Engineer: The target is an Hpt domain-containing protein from Thalassomonas.

Target sequence: MLDLYMQQSRLYLDEISAAVTEDSQDKWQDRCHKMKGAAGSIGLKQLHAKLVVAEKFTEGQNQKRQLLTEILALNDSAVAAFKSWLEQL

Starting minibinder: SNSEAKAAKIRSALKEVGIIDDDMSDDVKELLVKAVLGVQKGESKYLEEVKAYYDENYPDAGPIMVQLLTQIAEKV

Modelled complex:
Amino acid sequence: MLDLYMQQSRLYLDEISAAVTEDSQDKWQDRCHKMKGAAGSIGLKQLHAKLVVAEKFTEGQNQKRQLLTEILALNDSAVAAFKSWLEQL
Amino acid sequence: SNSEAKAAKIRSALKEVGIIDDDMSDDVKELLVKAVLGVQKGESKYLEEVKAYYDENYPDAGPIMVQLLTQIAEKV
């Protein structure tokens, strides 16, 4: 259930994390953009809104690491809520 | 009719979860509803069109949407 989104979002999140470690703005923006599209397409609106902000974010590694922590938490919550919605449908 | 009632129920579910919203074109909204109805009838045409539509913008999004709409079709 939701397996392809979960697999793809994990790959994007791993790459976003790598972008923070590498201090690569281009990689950060590209990978946030891709995850934004995936989250938006399946209706994860809070996560999508967070990624809209994150994609444009240009502050330093510590701030991006904190933002990534928030994205990780939102993704976990969004997936859990979506699975619950599918079970109740 | 029963067909119209099914389409309305599907549209309501897609809007509730956030796949459909007010900013989306009516053509895409209808395509999504037709795709779910099609899966319920054992048809793949509109689901393939959904895949192509989402792949055009975000290539990895097409297969995700196909899986999701198929799961919704099984539940509605």

Analyst: Every structure and outcome here is a computed prediction, with nothing measured in a lab.

Engineer: What does V17F+I64Y do to the binder?

Analyst: The calculation strongly disfavors it. Originally, V17 in helix 1 rests against target F82 and W85, and I64 in helix 4 against target L4 and Y5. The mutant has no reliable pose; either new ring may be too bulky.

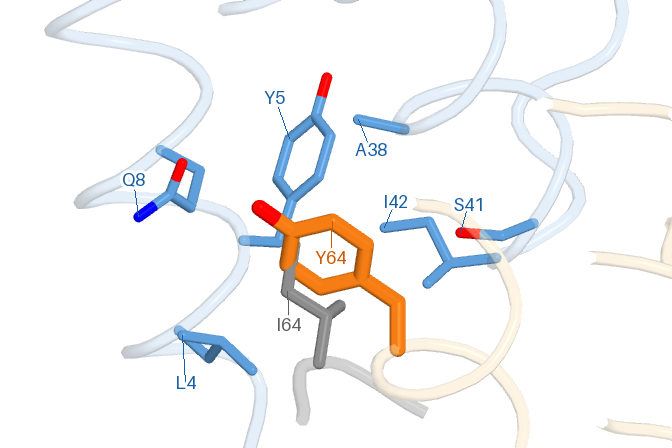
I64Y near target L4 and Y5, with the old side chain gray, the new one orange and target residues blue. These views use one predicted model apiece and draw its polar contacts as dashes; the text goes by what most predictions agree on, which may be fewer bonds.

Engineer: And M65I+Q71E, in helix 4?

Analyst: That is heavily disfavored. M65 lies against target S41 and I42, whereas isoleucine only grazes S41. E71 still touches target M1 but lacks glutamine's hydrogen bond to the target's L2 backbone. Either loss could matter.

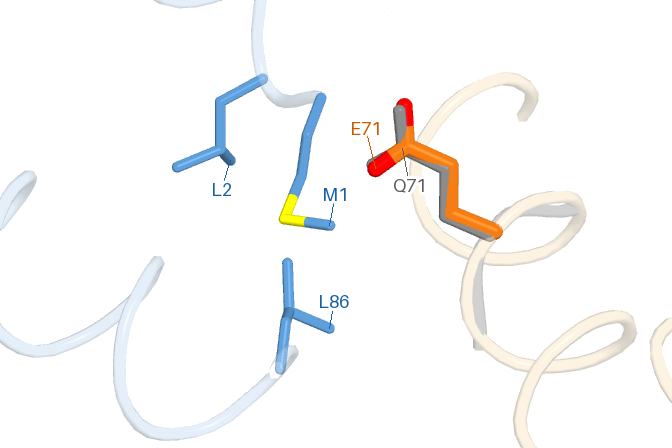
Q71E beside target M1, L2 and L86.

Engineer: How does Q67M+V76A fare?

Analyst: It is strongly disfavored, with no dependable placement. Q67 hydrogen-bonds to the backbone of target D3 and L4, which methionine's side chain cannot mimic. Alanine might also lose the terminal V76's contact with target L89.

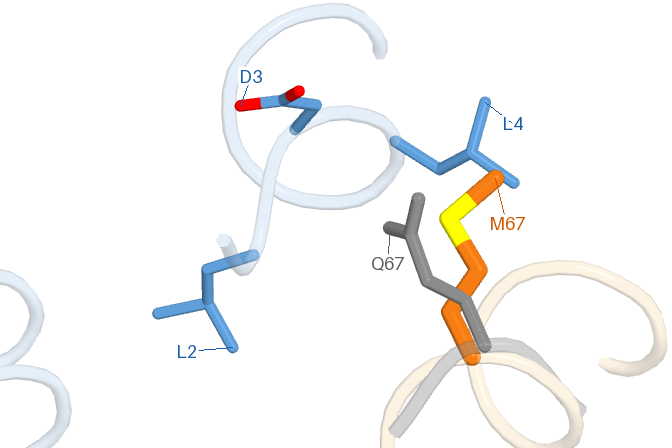
Q67M overlaid on the earlier pose, near target D3 and L4.

Engineer: What about D60R+L68Y?

Analyst: The calculation weighs heavily against it. Loop residue D60 hydrogen-bonds to target Y12, and L68 nestles against target I42 and F82. Charge reversal or crowding could be responsible, but the new pose is too uncertain to say.

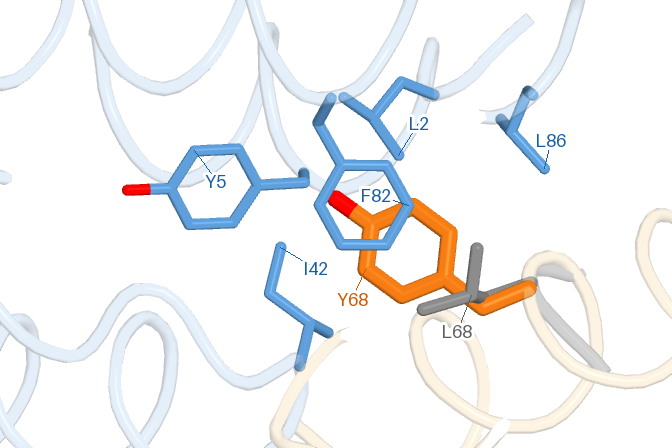
L68Y overlaid on the earlier pose, near target I42 and F82.

Engineer: And V17A+K75M?

Analyst: This mutant is sharply disfavored and cannot be placed reliably. Alanine offers less surface to target F82 and W85, while methionine removes a charge beside target L86 and L89. Their effects cannot be separated.

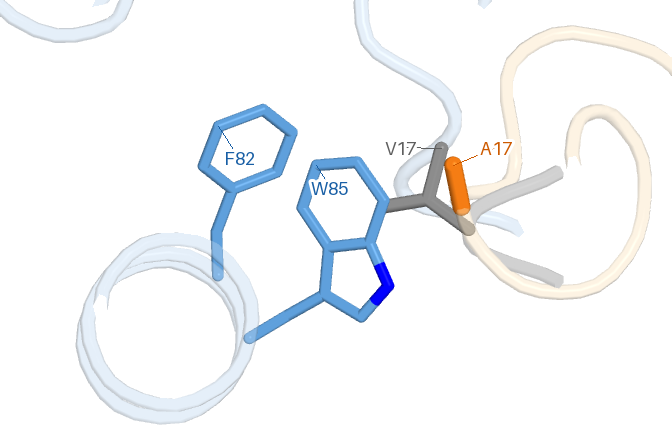
V17A facing target F82 and W85.

Engineer: What does M65I do alone?

Analyst: It is disfavored, though less than when paired with Q71E. Contact with target I42 again disappears and S41 is only brushed, suggesting that branched isoleucine lacks methionine's flexible reach.

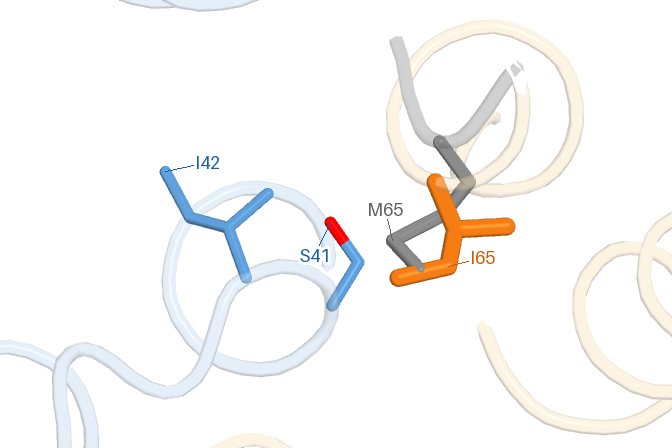
M65I beside target S41 and I42.

Engineer: How about E16Q+I64F?

Analyst: It is strongly disfavored, leaving no trustworthy pose. E16 leans on target W85 and hydrogen-bonds to it, which neutral glutamine may do less well. Phenylalanine could also crowd target L4 and Y5.

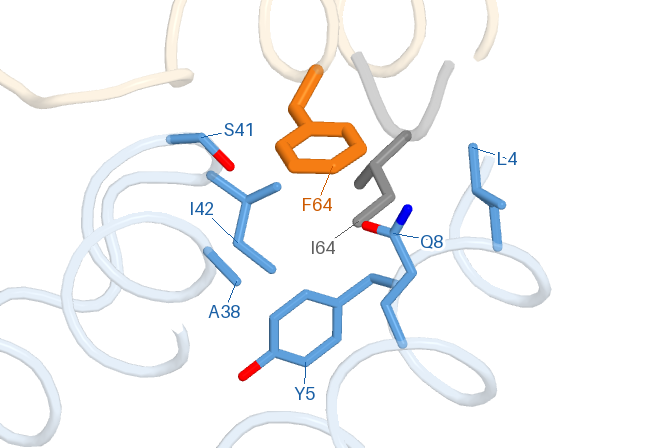
I64F near target L4, Y5 and Q8.

Engineer: What happens with K15E+Q71E?

Analyst: The calculation favors it, so both swaps enter the best design so far. Position 15, in helix 1, has no lasting target contact either way. E71 keeps target M1 and, this time, the L2 backbone bond, while binder I72 gains target L89. Added negative charge may help, but neither swap is isolated.

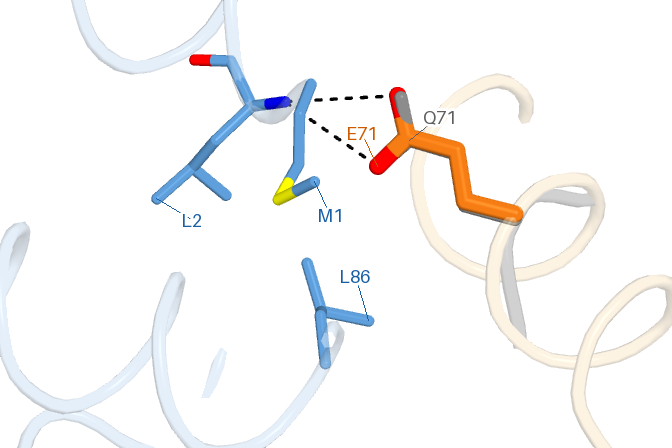
Q71E with target M1, L2 and L86.

Engineer: And V17I on that background?

Analyst: It is strongly disfavored. Isoleucine still meets target F82 and W85, but binder I72 loses target L89. The extra carbon may disturb a snug fit, although the contacts hardly explain so large an effect.

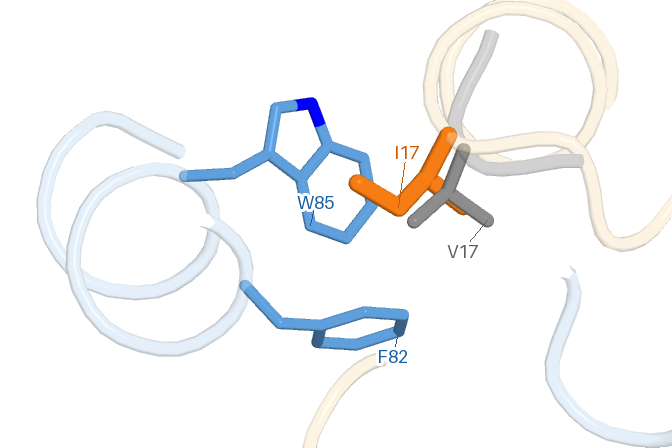
V17I facing target F82 and W85.

Engineer: What about S3E?

Analyst: The calculation is essentially indifferent, and the swap is not kept. Neither residue at this early helix 1 position holds a target contact, so extra negative charge does not seem to help everywhere.

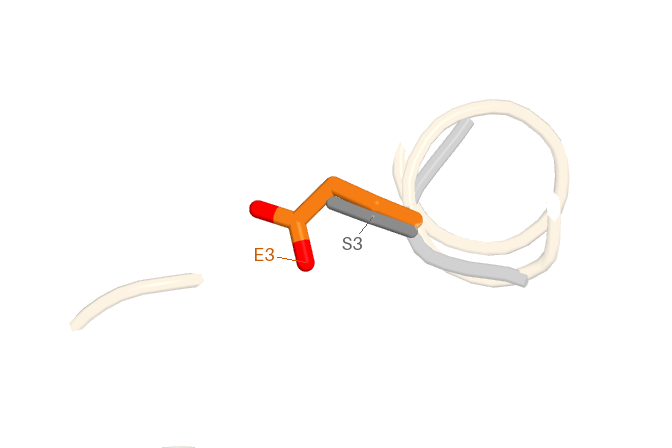
S3E, with no target residue close enough to draw.

Engineer: How does K45E+P59G fare?

Analyst: It is favored and becomes the best design so far. Binder position 45, in helix 3, has no steady contact before or after. Loop residue P59 touches target K34 and makes a backbone hydrogen bond to Y12; glycine merely skims Y12. Binder D60 loses target Q8 and Y12, while binder D21 gains target K45 and binder Y58 gains target G40. A more flexible loop or the charge change might explain the gain.

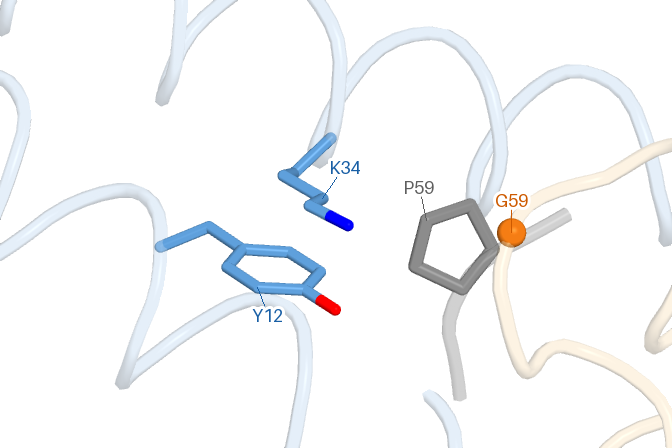
P59G near target Y12 and K34.

Engineer: And A61F+I72L, in helix 4?

Analyst: That pair is heavily disfavored, and its placement is unresolved. A61 just reaches target S41, perhaps leaving no room for a ring. Leucine could also alter I72's fit against target W85 and L89.

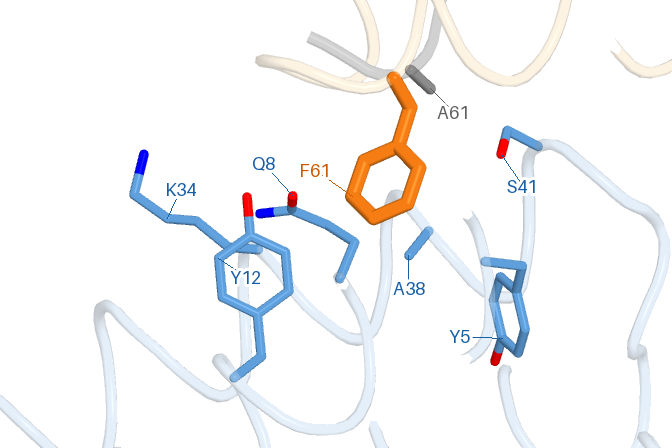
A61F among target Y12, A38 and S41.

Engineer: What does I64W+I72W do?

Analyst: The calculation strongly disfavors it and finds no convincing pose. I64 already meets target L4 and Y5, and I72 meets target W85 and L89, so tryptophan may overfill either site.

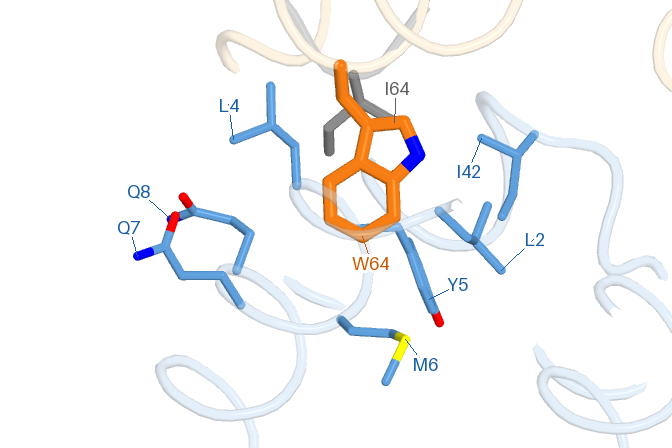
I64W overlaid on the earlier pose, near target L4 and Y5.

Engineer: How about E71D?

Analyst: It is disfavored. Both residues touch target M1, so the contacts offer no clear cause. With the charge unchanged, glutamate's extra length probably matters.

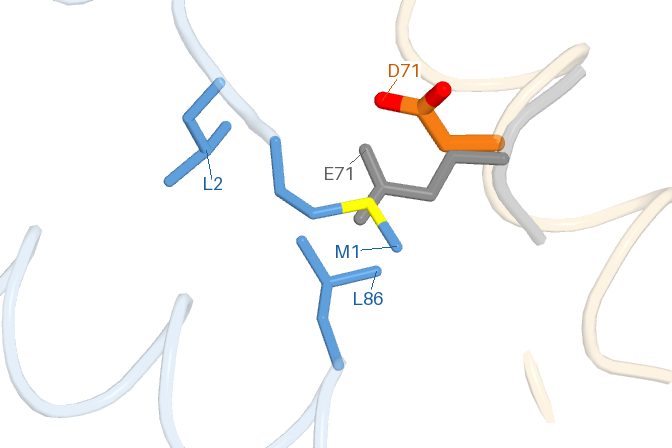
E71D beside target M1 and L2.

Engineer: And Y54E+Y58M?

Analyst: It is disfavored by a wide margin. In helix 3, position 54 trades packing against target S41 for a hydrogen bond. Loop residue Y58 covers target G37, G40 and S41, but methionine retains only G37. Flat rings plausibly suit the helix surface these small residues leave exposed.

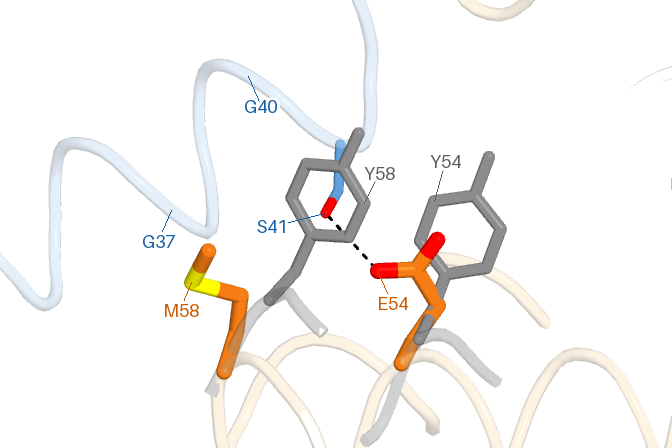
Y54E+Y58M opposite target G37, G40 and S41.

Engineer: What happens with Y58F+L68Y?

Analyst: This one is strongly disfavored, with no settled pose. Position 58 loses its hydroxyl, and 68 gains bulk where leucine meets target I42, F82 and L86. Both mutants containing L68Y fare badly, which suggests crowding without proving it.

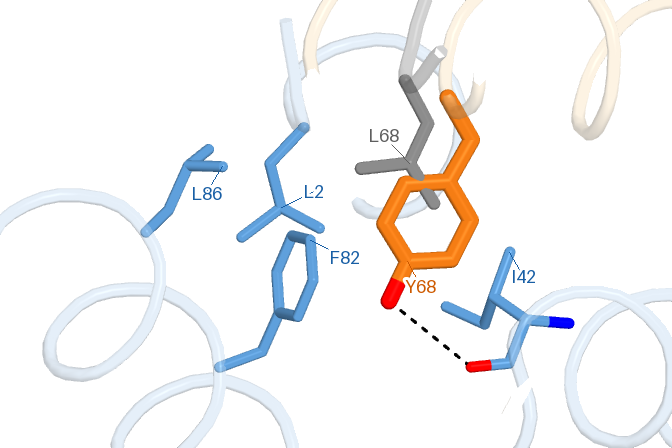
L68Y near target I42, F82 and L86.

Engineer: What about Y58N+E71D?

Analyst: The calculation disfavors it. Asparagine replaces the ring's broad coverage with a hydrogen bond to target S41, and D71 only brushes target M1 and L2. Binder K75 gains a salt bridge to target E87 but leaves L86. Since E71D is disfavored alone, asparagine's share is unclear.

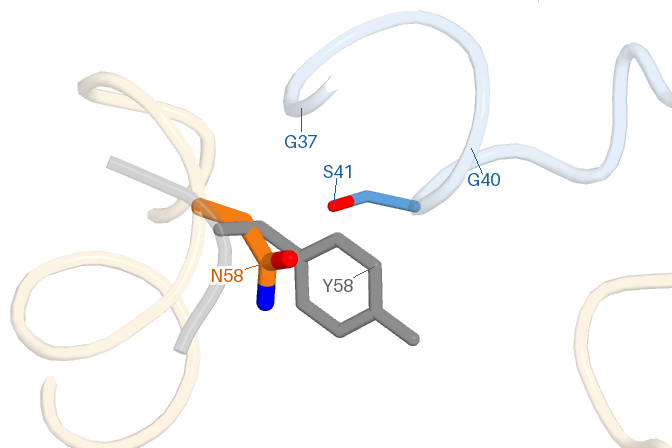
Y58N opposite target G37, G40 and S41.

Engineer: And D21H+I64Q?

Analyst: It is sharply disfavored, and no reliable complex emerges. Histidine removes the charge behind loop residue D21's salt bridge to target K45, and glutamine puts a polar group where I64 meets target L4 and Y5. Either could be costly.

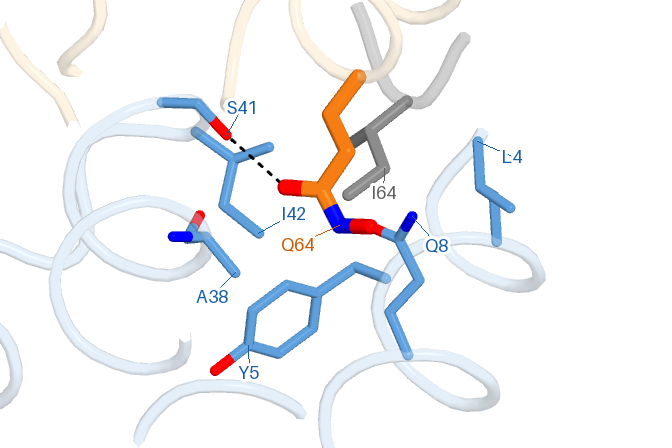
I64Q near target L4, Y5 and Q8.

Engineer: How does L68V fare?

Analyst: It is favored by the calculation and carried forward. Valine keeps target I42 and F82 while giving up L86. The contacts alone do not explain the gain, though a smaller side chain may let helix 4 sit more comfortably.

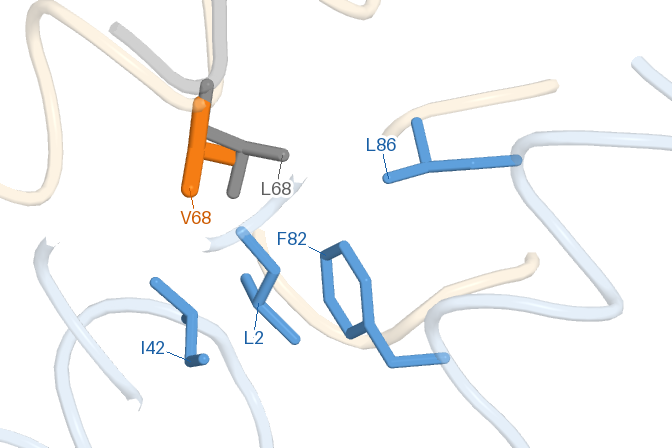
L68V near target I42, F82 and L86.

Engineer: Which design is best overall?

Analyst: The one carrying K15E+K45E+P59G+L68V+Q71E. It is strongly favored over the start, with a confidently predicted interface.

Final sequence: SNSEAKAAKIRSALEEVGIIDDDMSDDVKELLVKAVLGVQKGESEYLEEVKAYYDENYGDAGPIMVQVLTEIAEKV

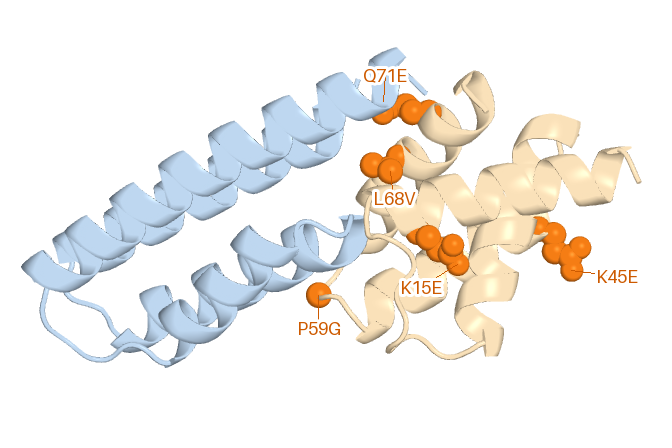
The final complex, with the target pale blue, the binder pale orange and the changed side chains as orange spheres.

Engineer: What does this target want from a binder?

Analyst: The predictions favor compact hydrophobic side chains at the center: binder V17, V68 and I72 against the patch formed by target I42, F82, W85 and L89, and binder I64 against target L4 and Y5. Single swaps support valine over isoleucine at 17, valine over leucine at 68, and methionine over isoleucine at 65, where it reaches target I42. Binder Y54 and Y58 lay rings over the target's G37, G40 and S41 surface.

Around that center, the favored design has hydrogen bonds from binder Q67 and E71 to the target's N-terminal backbone and from binder E16 to target W85. Binder D21 and D60 form salt bridges with target K45 and K34, respectively. Glutamates at binder 15 and 45 and glycine at 59 are favored as parts of pairs.

The predictions argue against shortening E71. On the less certain evidence of paired swaps, they also discourage aromatic residues at 17, 61, 64, 68 or 72, alanine at 17, glutamine at 64, and removing both rings at 54 and 58.